Changes to an antibody Fv against ribosomal protein bS18

Target, small ribosomal subunit protein bS18: MEIKKTAKKACRFCEEKKDPSYKNYEELRQFMTERGKIIGRRQTGVCAKHQRMLSREIKRARQLALLPYLVA

Starting Fv, numbered sequentially along each chain: VH: QVQLVQSGAEVKKPGASVKVSCKAFGYTFTNSHIHWVRQAPGQGLEWVGWILIIVDLTNYAQKFQGRVTMTRDTSISTAYMELSRLRSDDTAVYYCARRSISTGSRVILDYWGQGTMVTVSS VL: DIQMTQSPSSVSASVGDRVTIACRASQSIYNFLNWYQQRPGKAPQLLIYAASTLQSGVPSRFSGSGSGTDFTLTINSLQPEDFATYYCQQAFSQTVTFGGGTKLEIK

Here is the predicted structure of the unmutated complex.
């Protein structure tokens, strides 16, 4: 039986058993475009839970001046 | 109003360590990063690293990785840079500088300390 | 790391001259470039940020231009107090790099 082609795509945070953190802002940067927009989960494979955490932690990192908002 | 005041000049022998202090005045110390930048005699500016004061997070230039430690004491609004295993080419003026609070992810160093001369000689 | 190349390394000019100093980044840094002035024996001071925005208190004879990889600092009508070394610095990444500096000597 073929496994459905659903989101078996590995969520990096689930596989590594860790959560996104602003303290690891360089890792979070990998989930942002060159202009600083947060990349959607379809492109990265991040699960819905971790996508919400990732967004929150990126926003926190922006407030701490560790990550960009948007590059004009 | 905003002022960064650094500790006095140091003379050290090769192999020793030095710890330079930078006391902040005129703003909420925990709202910003402190950067350390050095300048050897007659030379340009060289970035050493920064410390994000509120969460004690650091980022060091690769050249200094393993030899530099940046710390802070929020109770006295003071940042520190310690450089170990000193060599003669570590002779420089060491500056602390504040990252501008209002500029997002842009690294803008808007206020600088007066500098601390560190001389390493045998 | 983003490399910053600054030219010339020194320039000699007279009061009243127009002086231009160049800075090139090894990759696009958009407009995330700052200029600093360092007078002899003093700490650097912020002069321009975001490539072209003058810091408060900086005389209007100073101007900055450029974006991407190529940037210019211009001093119109050079004054005696402008004797200093000028540094560019990329503000794009969290790892800071400076240009090599341009020493401006007044004839």
């Amino acid at each position: 039986m073929e496994i459905k082609k659903t989101a078996k795509k590995a969520c990096r945070f689930c596989e590594e058993k860790k959560d996104p953190s602003y303290k690891n802002y360089e890792e979070l940067r990998q989930f942002m475009t060159e202009r600083g927009k947060i990349i959607g989960r379809r492109q990265t494979g991040v699960c819905a839970k971790h996508q919400r955490m990732l967004s929150r932690e990126i926003k926190r990192a922006r407030q701490l001046a560790l990550l960009p908002y948007l590059v004009a | 109003q905003v002022q960064l005041v650094q500790s006095g000049a140091e003379v050290k022998k090769p192999g020793a360590s030095v710890k330079v202090s930078c006391k902040a005045f005129g703003y909420t110390f925990t709202n910003s990063h402190i950067h350390w930048v050095r300048q050897a005699p007659g030379q340009g500016l060289e970035w050493v690293g920064w410390i994000l004061i509120i969460v004690d997070l650091t980022n060091y230039a690769q050249k200094f990785q393993g030899r530099v430690t940046m710390t802070r004491d929020t109770s006295i609004s003071t940042a520190y840079m310690e450089l170990s295993r000193l060599r003669s080419d570590d002779t420089a003026v060491y500056y602390c500088a504040r990252r501008s609070i209002s500029t997002g992810s842009r690294v803008i160093l808007d206020y600088w300390g007066q500098g601390t001369m560190v001389t390493v000689s045998s | 790391d983003i490399q910053m190349t600054q030219s010339p390394s020194s320039v000699s000019a007279s009061v009243g001259d127009r002086v231009t100093i160049a800075c090139r980044a090894s990759q696009s840094i958009y407009n995330f470039l700052n200029w600093y002035q360092q007078r002899p024996g003093k700490a650097p001071q912020l002069l321009i940020y975001a490539a072209s925005t003058l810091q408060s208190g900086v005389p209007s004879r100073f101007s900055g231009s450029g974006s991407g990889t190529d940037f210019t600092l211009t001093i119109n009508s050079l004054q005696p107090e402008d004797f200093a070394t000028y540094y560019c610095q990329q503000a794009f990444s969290q790892t800071v790099t400076f240009g090599g500096g341009t020493k401006l000597e007044i004839k």

All structures, and all gains, losses and neutral effects, were computed rather than measured.

1. Heavy-chain L52D gave what was likely a poorer binder than the starting design, which remained the reference. In CDR-H2, the leucine had rested against target L64 and L66, whereas the aspartate variant could not be placed reliably on the target. A short, charged side chain probably suited this spot badly, since burying a carboxylate beside two leucines strips away its water and offers no polar partner.

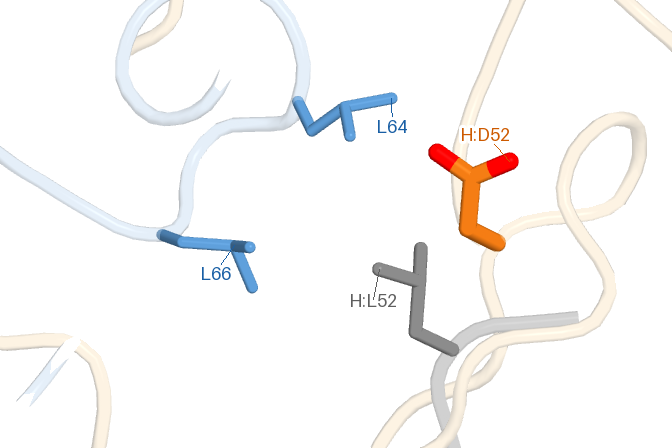
Heavy-chain L52D beside target L64 and L66, with the old side chain gray, the new one orange and target residues blue. Each close-up shows one of several predicted models, with close polar atoms joined by dashes; only those that persist from model to model count as bonds in the text.

2. Heavy-chain N59Y, within CDR-H2, was predicted to disfavor binding and was dropped. The asparagine had formed a hydrogen bond with target Y25, and with tyrosine no dependable model of the complex emerged. Tyrosine can also form hydrogen bonds, but its hydroxyl lies much farther from the backbone, so it may have overshot the partner or crowded it.

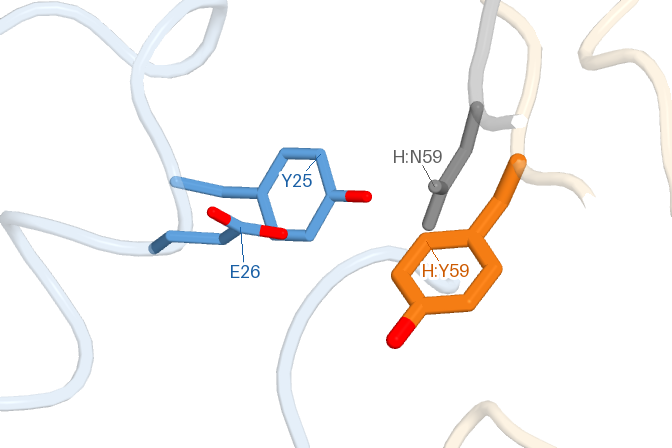
Heavy-chain N59Y with target Y25 and E26.

3. The binding prediction for heavy-chain G104N was no change, and the reference kept its glycine. This CDR-H3 residue had only grazed target A65. Asparagine brushed both A65 and Y69 of the target, while heavy-chain H33 gained a contact with target A65. There seemed to be room for a modest polar side chain, but little for it to do.

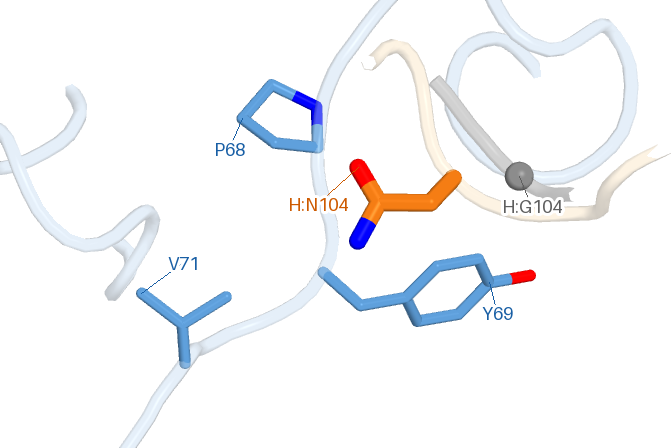
Heavy-chain G104N with target P68, Y69 and V71.

4. Grafting heavy-chain H33V onto the reference improved its predicted grip on the target, and this variant became the reference. The CDR-H1 histidine had hydrogen-bonded to the backbone of target L64, yet valine made no lasting contact. Heavy-chain I101 came to lie against target A65, while packing was lost between heavy-chain R99 and target A65 and between heavy-chain S105 and target P68. These contacts did not readily explain the gain. Possibly a polar ring in nonpolar surroundings had cost more than its hydrogen bond repaid.

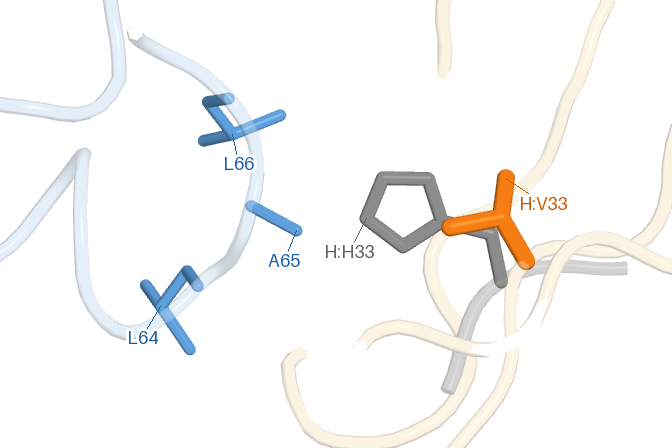
Heavy-chain H33V with target L64, A65 and L66.

5. Light-chain T95S, when placed in the reference, left predicted binding about where it was and was not retained. Threonine in CDR-L3 had made only glancing contact with target E26, and serine had no consistent partner. The change removed a methyl group and preserved the hydroxyl, suggesting that the methyl contributed little at this edge of the interface.

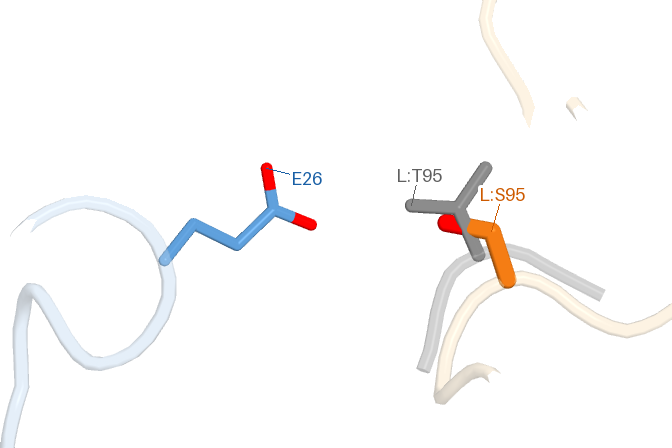
Light-chain T95S with target E26.

6. With light-chain Q94I, the binder was likely on par with the reference, so glutamine stayed. From CDR-L3 it had lain against target Y25 and L66. Isoleucine kept only the L66 contact, and heavy-chain L57 lost its contact with target K23. A nonpolar side chain suits a leucine neighbor, which may have offset those losses.

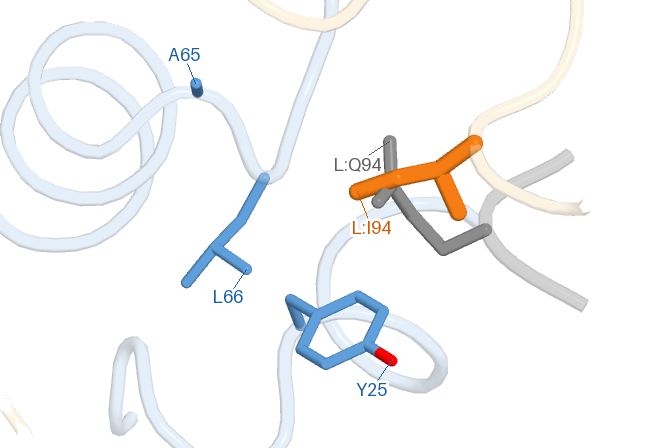
Light-chain Q94I with target Y25, A65 and L66.

7. Heavy-chain G104M, within CDR-H3, was computed to disfavor binding strongly and was discarded. Glycine had sat just within reach of target A65, and the methionine variant had no trustworthy bound arrangement. Since asparagine had been tolerated in round 3, a strict need for glycine seemed unlikely. The longer methionine may have exceeded the available space, although the two changes were made on different references.

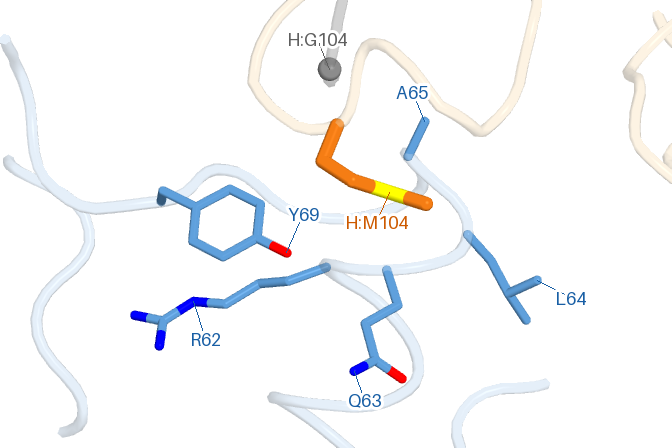
Heavy-chain G104M with target R62, Q63, L64, A65 and Y69.

8. For light-chain Y30W, the computed effect on binding was neutral, and the reference stood. The CDR-L1 tyrosine had leaned on target E34 and V71. Tryptophan held only E34, and light-chain F32 also lost its contact with target V71. The larger ring thus brought no apparent benefit, and the lost packing carried no clear cost.

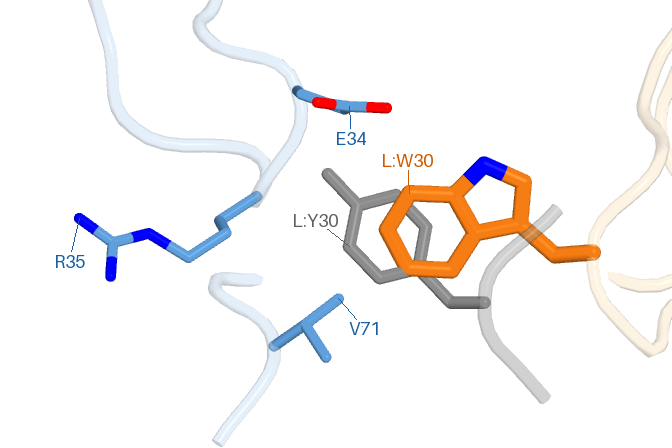
Light-chain Y30W with target E34, R35 and V71.

9. Adding heavy-chain R99G and light-chain Q94P to the reference greatly loosened its predicted grip, and neither was kept. The CDR-H3 arginine had hydrogen-bonded to the backbone of target A65, and the glutamine had contacted target Y25 and L66. The new complex was too uncertain to interpret. Glycine removed the arginine's side-chain donors, while proline removed a backbone NH and could have reshaped CDR-L3. Either change, or both, might have been responsible.

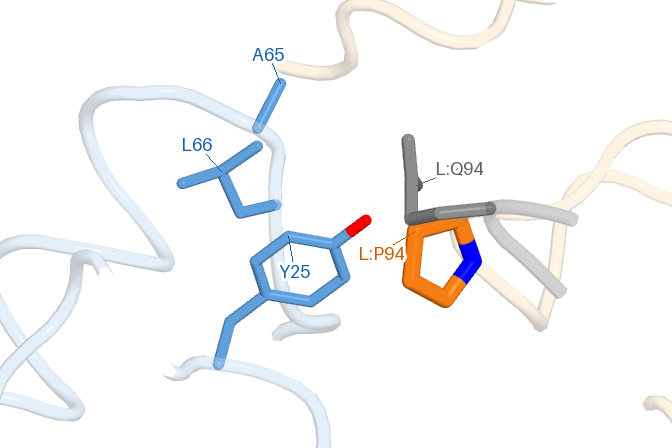
Light-chain Q94P with target Y25, A65 and L66.

10. Heavy-chain R99W, placed alone in the reference, shifted predicted binding sharply for the worse and was rejected. Where arginine had bonded to the backbone of target A65, tryptophan yielded no credible placement of the binder. Arginine carries hydrogen-bond donors on a long, flexible arm, well suited to reaching a backbone carbonyl. A rigid, bulky indole probably could not reproduce that geometry.

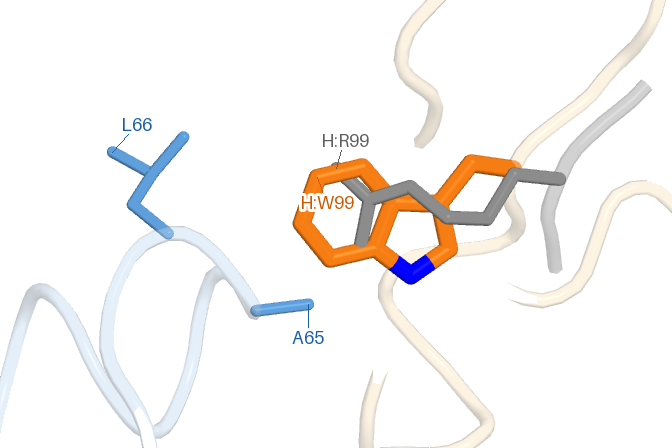
Heavy-chain R99W with target A65 and L66.

11. Light-chain Y30Q produced a binder expected to be about as good as the reference, and it was not carried forward. Glutamine gave up the tyrosine's contacts with target E34 and V71 without finding stable replacements, and light-chain F32 again parted from target V71. Together with round 8, this suggested that these contacts were dispensable, and that touching the target need not mean contributing much.

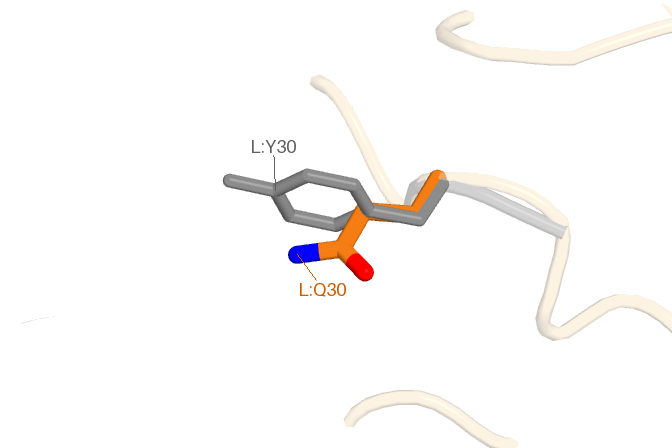
Light-chain Y30Q, with the old binder laid onto the new pose and no target residue near enough to draw.

12. Heavy-chain R99Q and S102A, both within CDR-H3, were together predicted to disfavor binding heavily and were set aside. Arginine had supplied the bond to the backbone of target A65, whereas serine had no regular target contact. The variant could not be positioned with any certainty. Glutamine, shorter and uncharged, was the more plausible cause in light of round 10, but the pair did not separate the two effects.

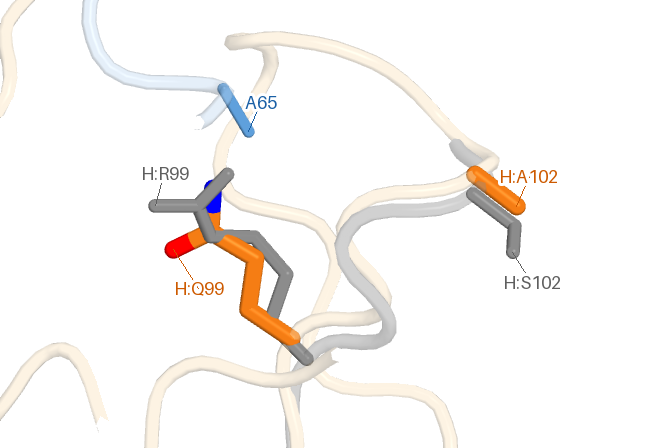
Heavy-chain R99Q and S102A with target A65.

13. The prediction for heavy-chain R106M with light-chain Q94L was essentially no change in binding, and neither was adopted. In CDR-H3, neither arginine nor methionine at 106 engaged the target persistently. Leucine preserved the glutamine's contacts with target Y25 and L66, although heavy-chain L57 lost touch with target K23. As in round 6, the glutamine's amide appeared replaceable by a nonpolar group of similar size.

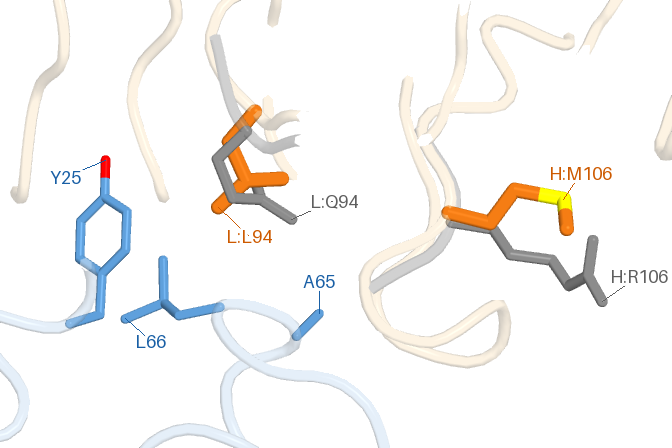
Light-chain Q94L and heavy-chain R106M with target Y25, A65 and L66.

14. Grafting heavy-chain V33F onto the reference greatly improved its modelled grip, and the variant took over as the reference. Valine had made no sustained contact, whereas phenylalanine settled against target A65 and L66. The series of histidine, valine and phenylalanine suggested two separate benefits: first removing polarity beside a hydrophobic patch, then supplying a side chain large enough to reach it.

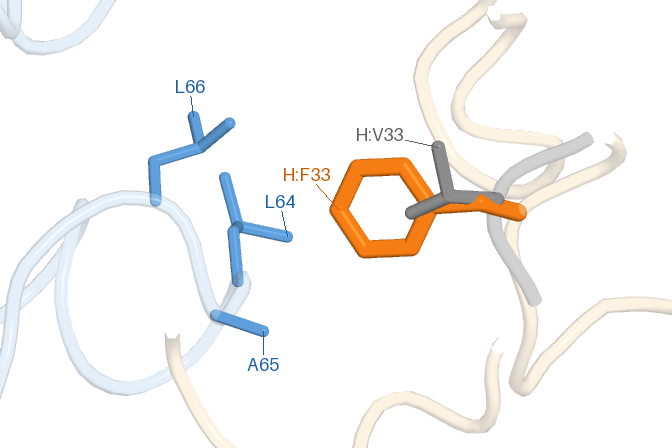
Heavy-chain V33F with target L64, A65 and L66.

15. Heavy-chain S105W and light-chain F32Y, when placed in the reference, shifted predicted binding favorably, and both were kept. In that reference the CDR-H3 serine had contacted target L67 and P68; tryptophan covered these and reached V71 as well. The CDR-L1 phenylalanine had only skimmed target V71, whereas tyrosine hydrogen-bonded to the backbone of target A72. Light-chain Y30 also gained contact with target A72. Broader nonpolar coverage and the added hydroxyl were both plausible contributors, but neither change was tested alone.

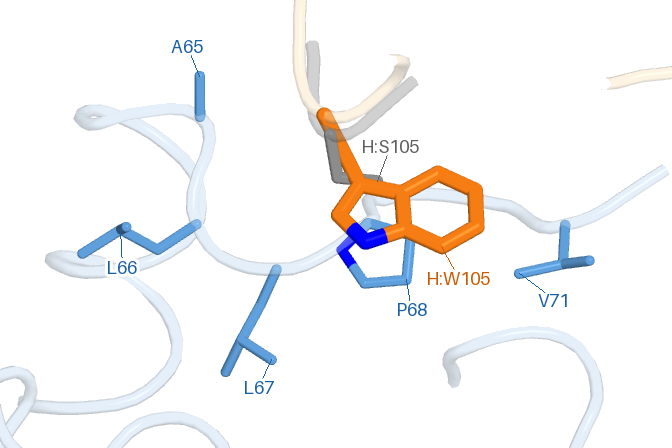
Heavy-chain S105W with target A65, L66, L67, P68 and V71.

The best design carried heavy-chain H33F and S105W and light-chain F32Y, and it was predicted to bind far better than the start, with a confidently modelled interface. Its sequence was: VH: QVQLVQSGAEVKKPGASVKVSCKAFGYTFTNSFIHWVRQAPGQGLEWVGWILIIVDLTNYAQKFQGRVTMTRDTSISTAYMELSRLRSDDTAVYYCARRSISTGWRVILDYWGQGTMVTVSS VL: DIQMTQSPSSVSASVGDRVTIACRASQSIYNYLNWYQQRPGKAPQLLIYAASTLQSGVPSRFSGSGSGTDFTLTINSLQPEDFATYYCQQAFSQTVTFGGGTKLEIK

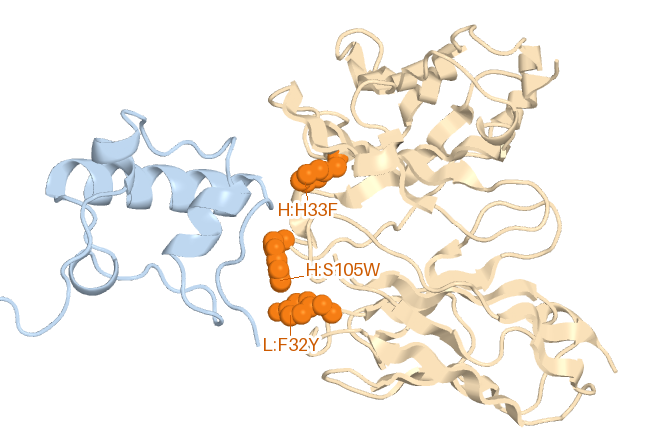
The whole final complex, with the target pale blue, the binder pale orange and side chains that differ from the start as orange spheres.

Overall, the predictions favored nonpolar coverage of the target's hydrophobic stretch from L64 to V71. The clearest preference was for phenylalanine at heavy-chain 33, against target A65 and L66, with leucine retained at heavy-chain 52. Heavy-chain W50 and L57 also covered target Y25 and L66, and light-chain F92 met target V71, though these three were never varied. Tryptophan at heavy-chain 105 and tyrosine at light-chain 32 were favored as a pair. Polar side chains were favored where they reached a specific partner, notably heavy-chain N59 with target Y25 and heavy-chain R99 with the backbone of target A65.

Light-chain 30, 94 and 95 accepted alternatives without predicted gain. The predictions argued against aspartate at heavy-chain 52, a bulky ring at heavy-chain 59, a side chain as long as methionine at heavy-chain 104, and replacing heavy-chain R99, since every design lacking that arginine fared far worse.